# Side-chain changes in a minibinder against a bacterial NUDIX hydrolase

The target is a bacterial NUDIX hydrolase.

Target sequence: MPALYSFVALTFCIDASKRVLLVQESKPDCRGRYYVPAGRGETGEDPLRLAWRVTLEKTGLEVDPFGIVGIEHNPPIGQYPGQLRVFVVAQALDGLPKRTEDEHSMGAVWVPHEDVRGLKLRSEDFLPWLDDLIQGTQPLLPAAFWRTLGGPR

Starting binder sequence: SRRRRRDRIREEIYNLVYELFNLRAELNESSDPEERKRLKAEIEEILKKIEKKVEEYAKLEAADGKTKKGRRLYKLLEFLYALAVDLD

This is the structural model for those sequences.
């Protein structure tokens, strides 16, 4: 039987002080918990464009995605569809993160990377990738290695 | 045109960024003091190359009356230096 998948981008945005841009979630089941800017792709959406879009929506900051930190394959479990999760690194542009709640999040904040584990996180699943990015334990894949056929260039 | 030159410079910058991350990974795996010293010197050289290209990009952009993308690249450069400062 063919597997059903959703496509997710997760964005690491880190500034020169090694603070990480985190979103305070607004959904009832994770309300008030922190996570990286993340979201599900729309049909045909390129992961770098998705990273840009969800970061803007959830943090109010426009970012410049420039590389892929890693890719996770979460296979389907029973009737739950799988996920292909793409971790993208991006540079934040000018401005301050959103400070008030809207339909996408409760807001966003820069957190020193050392303090991330001390927060109430939506999930810890991104932490190994964040550690790798900060510590330099893995190469960075160029953004151009991902090609979305028929999408915006 | 100045736009096509800027696009090529930006591509060159990102290629150097990817090489920088490769060097960081090699440094992280190395325990040989002489190899580590060489890798640190290569990382420093790459950062200087990136800085020079960011300056060149920004000058071409300014000639067109624009600053936005150059400021993005300078912020990228600050981030890259921050990642390099903790090399032991």
């Amino acid at each position: 039987m063919p597997a059903l998948y959703s496509f997710v981008a997760l964005t690491f945005c880190i500034d020169a002080s090694k603070r990480v841009l985190l979103v305070q979630e607004s959904k009832p089941d994770c309300r008030g918990r922190y996570y990286v800017p993340a979201g599900r792709g729309e049909t045909g959406e390129d992961p770098l464009r998705l990273a840009w879009r969800v970061t803007l929506e959830k943090t109010g900051l426009e970012v410049d995605p420039f590389g892929i930190v890693g890719i996770e394959h979460n296979p389907p479990i029973g009737q739950y569809p799988g996920q292909l999760r793409v971790f993208v690194v991006a540079q934040a542009l000018d401005g301050l993160p959103k400070r008030t709640e809207d339909e996408h999040s409760m807001g966003a904040v820069w957190v020193p990377h050392e303090d991330v584990r001390g927060l109430k996180l939506r999930s810890e699943d991104f932490l190994p990738w964040l550690d790798d990015l900060i510590q330099g334990t893995q190469p960075l894949l160029p953004a151009a290695f991902w090609r979305t056929l028929g999408g915006p260039r | 045109s100045r736009r096509r030159r800027r696009d090529r410079i930006r591509e060159e910058i990102y290629n150097l960024v990817y090489e920088l991350f490769n060097l960081r990974a090699e440094l992280n795996e190395s325990s040989d003091p002489e190899e580590r010293k060489r890798l640190k010197a290569e990382i420093e050289e790459i950062l200087k190359k990136i800085e020079k290209k960011v300056e060149e990009y920004a000058k071409l952009e300014a000639a067109d009356g624009k600053t936005k993308k150059g400021r993005r690249l300078y912020k990228l450069l600050e981030f890259l230096y921050a990642l390099a400062v903790d090399l032991d």

Every structure and outcome here is computed, and none comes from measurement.

## 1. Leucine in place of Ala82

The variant with leucine in place of Ala82, in the binder's third helix, has far lower predicted affinity than the starting design. Alanine rests against the target's loop residue Ala16. The leucine variant cannot be placed on the target with confidence, so its contacts are unknown, though lack of room is a plausible cause.

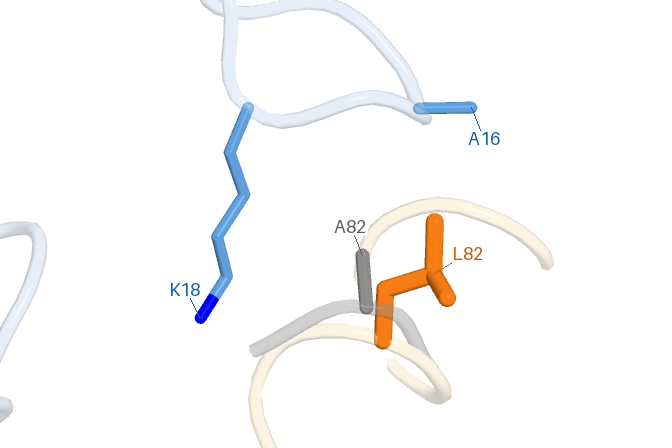
Leucine (orange) in place of Ala82 (gray), with target residues Ala16 and Lys18 (blue). Here and below, any dashes link polar atoms that lie close in one sampled model; the description keeps to bonds found in a majority of the models.

## 2. Phenylalanine in place of Tyr18

With phenylalanine in place of Tyr18, in the first helix, the binder is predicted to grip less tightly. Tyrosine lies against the target's Leu140 and Pro142 and hydrogen-bonds to the backbone of Phe66 and Ala143. Phenylalanine keeps the packing and adds target Leu141, but has no hydroxyl to make those bonds, which probably explains the loss.

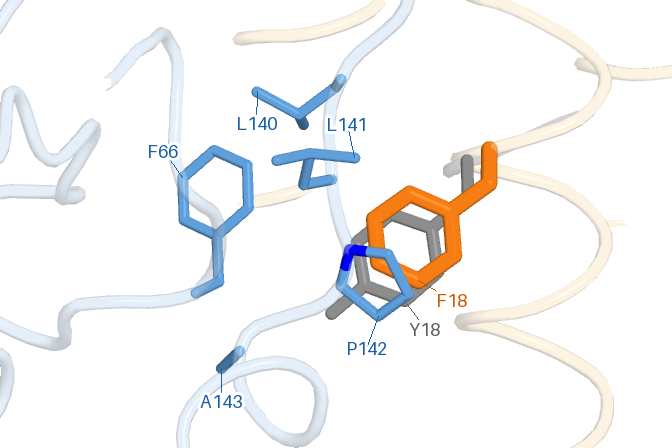
Phenylalanine in place of Tyr18, with target Phe66 and Leu140 through Ala143.

## 3. Tryptophan in place of Leu83

Predicted binding deteriorates sharply with tryptophan in place of Leu83, in the third helix. Leucine only grazes the target's Lys18 and Ile134. Tryptophan hydrogen-bonds to the backbone of target Leu133, but the binder's Arg24 loses its own bond there and its Tyr18 loses those to Phe66 and Ala143. The bulky ring seems to unsettle the interface more than a few new contacts can repay.

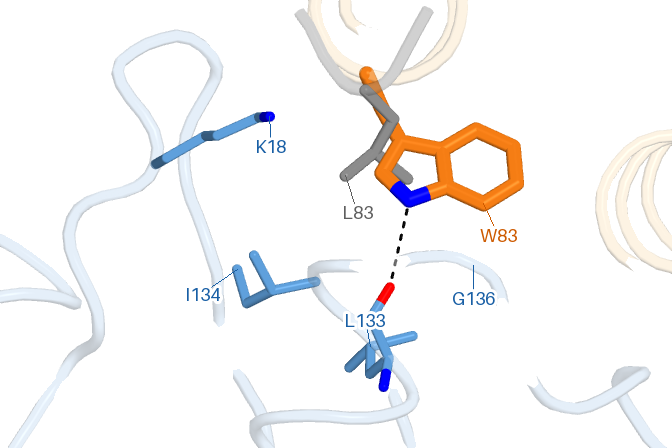
Tryptophan in place of Leu83, with target Lys18, Leu133, Ile134 and Gly136.

## 4. Aspartate in place of Tyr14

Judged against the working design, still the starting sequence, aspartate in place of Tyr14 confers diminished predicted binding. This first-helix tyrosine hydrogen-bonds to the target's Asp64 and lies on Phe66, both in a strand. Aspartate makes no lasting contact, and the binder's Tyr18 loses its backbone bonds. A short, negative side chain is probably a poor match for an acidic neighbour and an aromatic ring.

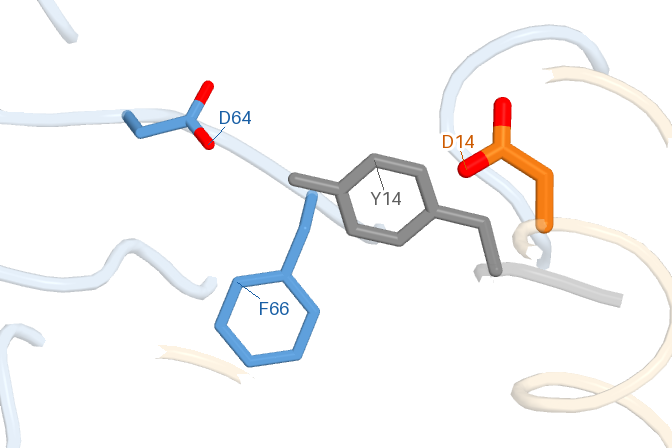
Aspartate in place of Tyr14, with target Asp64 and Phe66.

## 5. Asparagine in place of Arg24

The variant with asparagine in place of Arg24, in the first helix, has much lower predicted affinity. Arginine hydrogen-bonds to the backbone of Leu133 and Ile134, near the end of a target helix, where free carbonyls typically welcome a positive donor. Asparagine, apparently too short, only brushes target Gly136, and the binder's Tyr18 again loses its backbone bonds.

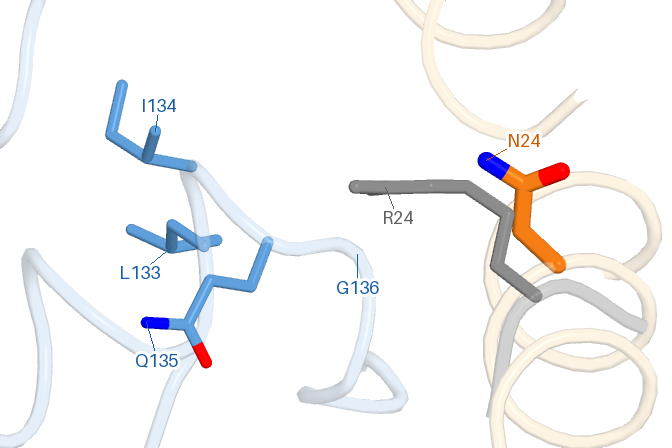
Asparagine in place of Arg24, with target Leu133 through Gly136.

## 6. Valine in place of Phe79

With valine in place of Phe79, in the third helix, the binder is predicted to grip more tightly. Phenylalanine sits against the target's Ile14, whereas valine sits against Asp15 in the same strand. The binder's Asn28 now meets target Gly136, and its Arg72 backbone bonds to Gln91, although its Lys75 leaves that residue. A smaller side chain may let the helices settle better. This variant becomes the working design.

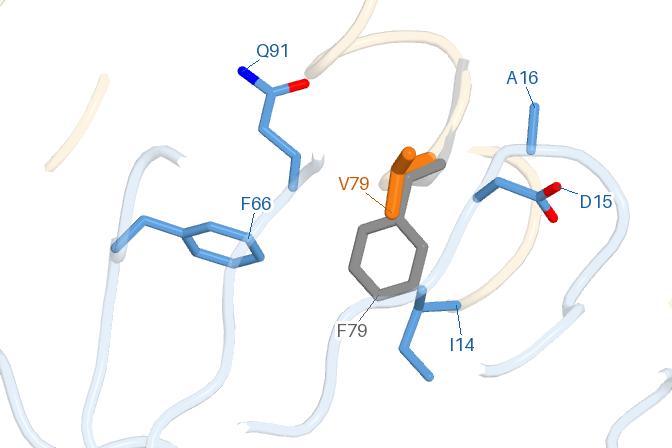
Valine in place of Phe79, with target Ile14, Asp15, Ala16, Phe66 and Gln91.

## 7. Tyrosine in place of Phe21

Predicted binding improves greatly with tyrosine in place of Phe21, in the first helix. Phenylalanine contacts the target's Leu140. Tyrosine keeps that contact, adds Leu133, Gly136 and Pro139, and hydrogen-bonds to the Leu133 backbone. The binder's Arg24 shifts from target Leu133 to Gln135, and its Asn28 bonds to the backbone of Gln135 and Gly136. The gain may owe as much to this rearrangement as to the hydroxyl's own bond. The change is carried forward.

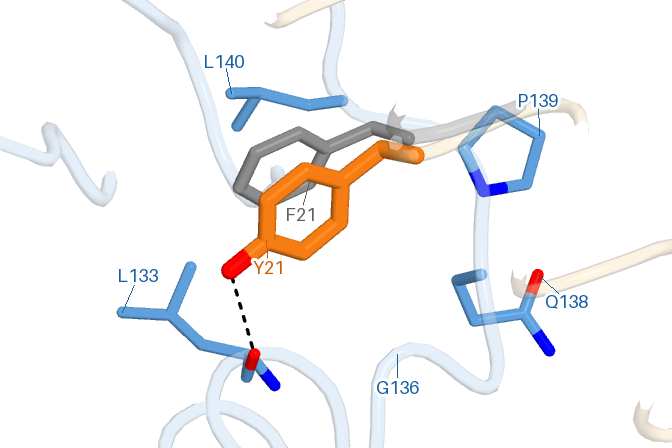
Tyrosine in place of Phe21, with target Leu133, Gly136, Gln138, Pro139 and Leu140.

## 8. Glutamine in place of Glu26

Relative to the working design, glutamine in place of Glu26 makes no appreciable difference to predicted binding. Neither side chain at this first-helix position keeps contact with the target, so the charge appears unimportant. Glu26 stays.

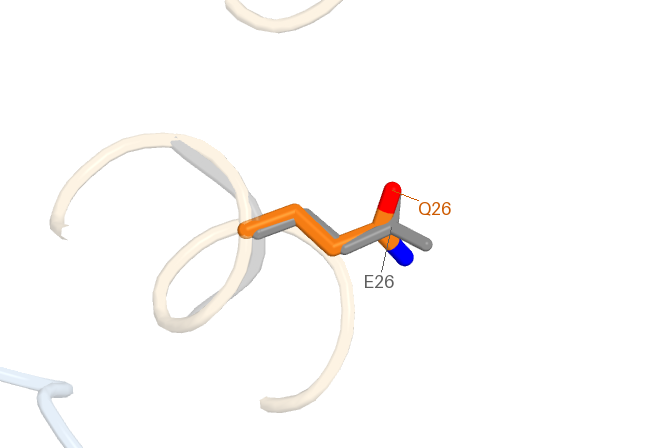
Glutamine in place of Glu26, with no target residue close enough to draw.

## 9. Phenylalanine in place of Tyr57

The variant with phenylalanine in place of Tyr57, in the second helix, has similar predicted affinity to the working design. Neither ring engages the target, so this hydroxyl has no interface bond to lose. Tyr57 is retained.

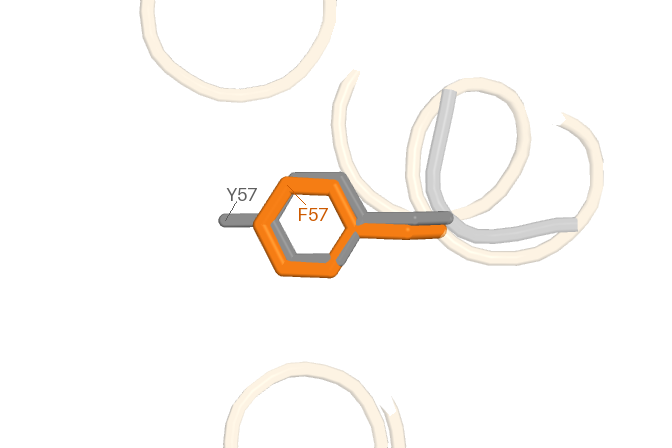
Phenylalanine in place of Tyr57, with no target residue in range.

## 10. Isoleucine in place of Tyr14

With isoleucine in place of Tyr14, the binder is predicted to grip far less tightly. Tyrosine's contacts with target Asp64 and Phe66 vanish, and isoleucine finds no stable replacement. The binder's Tyr18 and Tyr21 also lose some of their hold, despite new hydrogen bonds to target Leu140 and Gln91 elsewhere. In this sequence, losing contact with Phe66 may loosen the first helix. The change is set aside.

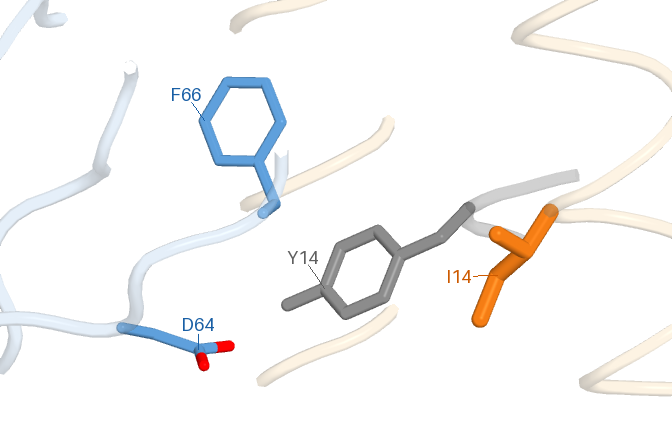
Isoleucine in place of Tyr14, with target Asp64 and Phe66.

## 11. Glutamate in place of Arg4

Predicted binding holds steady with glutamate in place of Arg4. This position, near the start of the first helix, has no persistent target contact with either residue, which probably explains why reversing its charge is tolerated. Arg4 stays.

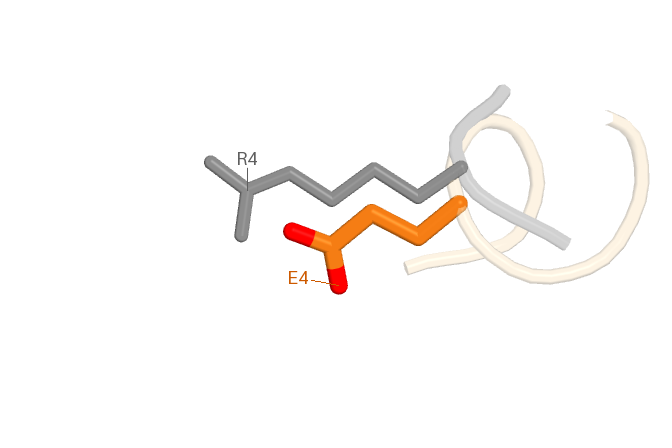
Glutamate in place of Arg4, with no target residue near enough to show.

## 12. Aspartate in place of Leu83

Compared with the working design, aspartate in place of Leu83 confers greatly diminished predicted binding. Leucine by now nestles against the target's Lys18 and Ile134. Aspartate merely skims Lys18, forming no salt bridge, and the binder's Tyr21 loses its hold on target Leu133 and Gly136. Together with the tryptophan variant, this suggests a site suited to a medium-sized nonpolar group.

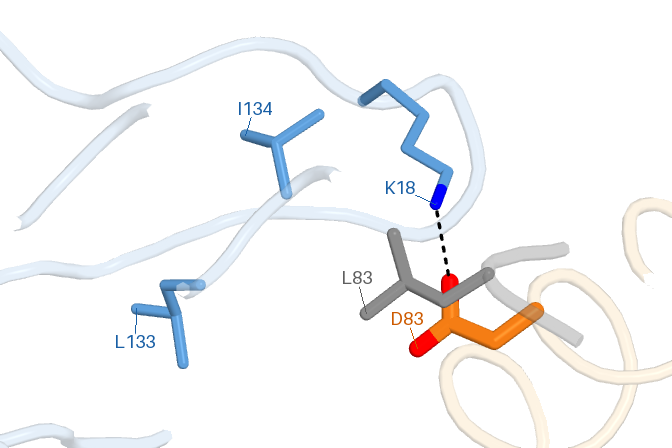
Aspartate in place of Leu83, with target Lys18, Leu133 and Ile134.

## 13. Methionine in place of Tyr18

The variant with methionine in place of Tyr18 has far lower predicted affinity. Methionine still touches the target's Leu140 and Pro142 and also lies against Phe66, but tyrosine's bonds to the Phe66 and Ala143 backbone are gone. As with phenylalanine, nonpolar contact seems unable to replace the hydroxyl, and losing the rigid ring may add to the cost.

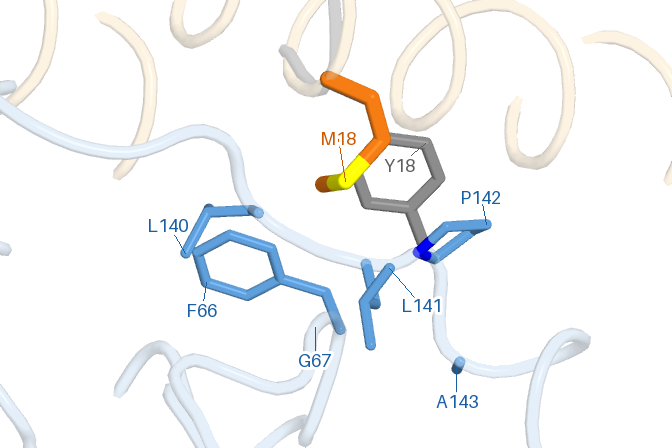
Methionine in place of Tyr18, with target Phe66, Gly67 and Leu140 through Ala143.

## 14. Isoleucine in place of Lys40, alanine in place of Arg72, arginine in place of Tyr74

With isoleucine in place of Lys40, alanine in place of Arg72 and arginine in place of Tyr74, the binder is predicted to grip much less tightly. Binder positions 40 (second helix) and 74 (third) make no regular target contact before or after. Arg72, also in the third helix, spans the target's Asp64, Gln91, Ala92 and Leu93, while alanine reaches only Leu93. The binder's Tyr21 also loses its bond to target Leu133. No single change can be blamed, and none is kept.

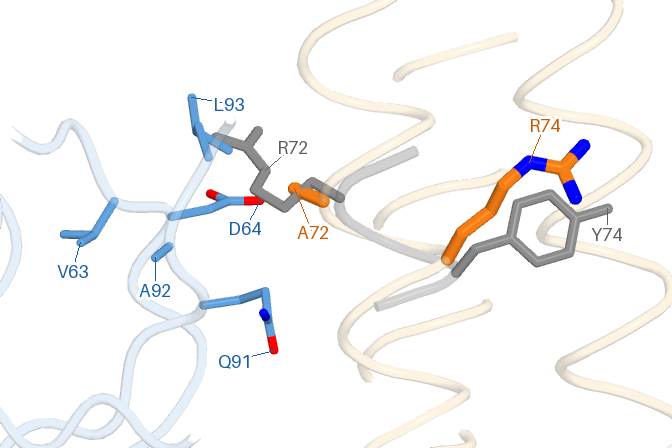
Alanine in place of Arg72 and arginine in place of Tyr74, with target Val63, Asp64, Gln91, Ala92 and Leu93.

## 15. Isoleucine in place of Tyr14, alanine in place of Asn22, alanine in place of Arg72

Predicted binding improves with isoleucine in place of Tyr14 and alanine in place of both Asn22 and Arg72. Isoleucine lacks tyrosine's bond to target Asp64, but this time it does lie on Phe66. Binder position 22, in the first helix, only grazes target Pro139 with either residue, and Ala72 again keeps just Leu93. The binder's Arg10 gains a bond to the target's Pro65 backbone, and its Ala25 meets Pro139.

Isoleucine alone is predicted to be harmful, so its effect appears to depend on the accompanying changes. The credit cannot be divided, and all three enter the working design.

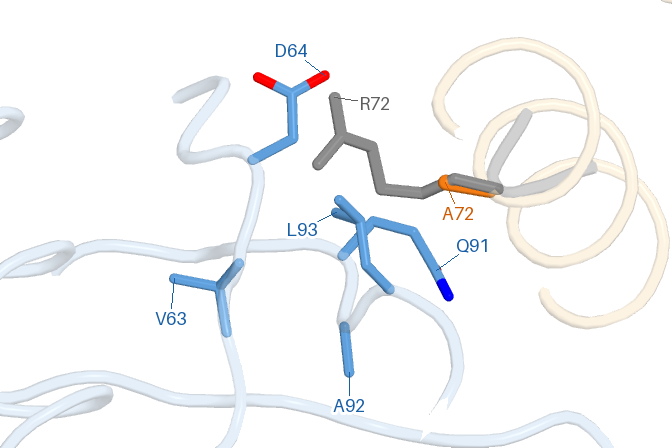
Alanine in place of Arg72, with target Val63, Asp64, Gln91, Ala92 and Leu93.

## 16. Phenylalanine in place of Tyr21

Judged against the new working design, phenylalanine in place of Tyr21 leaves predicted binding about the same. The ring still lies on the target's Leu133 and Leu140, but loses the Gly136 contact and the bond to the Leu133 backbone. The binder's Arg24 moves from target Gln135 to take up that bond, perhaps compensating. Tyrosine's earlier advantage thus seems to depend on context. Tyr21 stays.

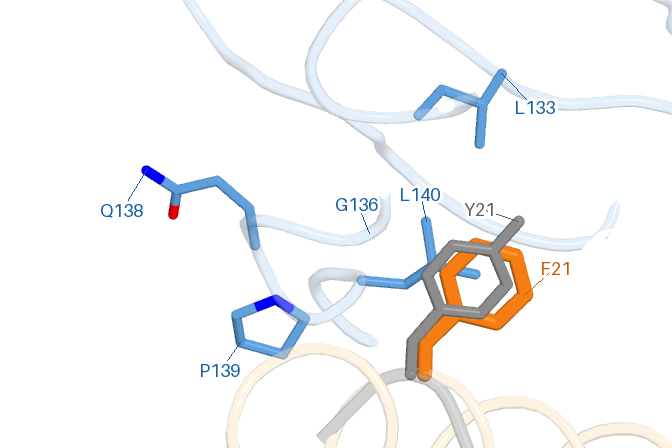
Phenylalanine in place of Tyr21, with target Leu133, Gly136, Gln138, Pro139 and Leu140.

## What the target asks of a binder

The best design is variant 15, which differs from the start by Ile14, Tyr21, Ala22, Ala72 and Val79. Its interface is modelled with confidence, and its predicted binding is far better than the starting design's.

Final binder sequence: SRRRRRDRIREEIINLVYELYALRAELNESSDPEERKRLKAEIEEILKKIEKKVEEYAKLEAADGKTKKGRALYKLLEVLYALAVDLD

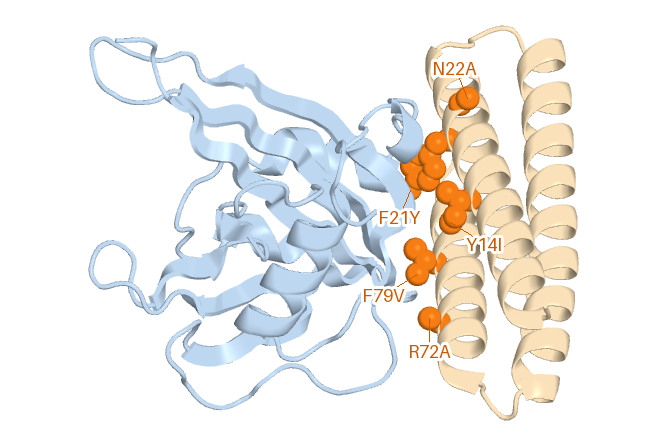
The final complex, with the target pale blue, the binder pale orange and side chains that differ from the start as orange spheres.

The predictions favor a first helix that combines nonpolar packing with hydrogen bonds to the target's backbone. Binder position 18 needs tyrosine, which bonds to target Phe66 and Ala143 while lying on Leu140 and Pro142. Position 21 suits an aromatic ring against target Leu133 and Leu140, with tyrosine the safer choice. Position 24 favors arginine's long reach to the end of the target helix. Position 14 fares best when it covers target Phe66, with tyrosine or, alongside Ala22 and Ala72, isoleucine.

On the third helix, the predictions favor modest nonpolar side chains: valine at 79 by target Ile14 and Asp15, alanine at 82, and leucine at 83 by target Lys18 and Ile134. Modelled salt bridges, not themselves tested, join the binder's Arg10 to target Asp64, Lys68 to Glu62, Arg71 and Lys75 to Asp94, and Asp86 to Lys18.

The changes tried at binder positions 4, 26 and 57, off the interface, have little predicted effect. The ones to avoid are extra bulk at 82 or 83, aspartate at 14 or 83, a short side chain at 24 and loss of the hydroxyl at 18.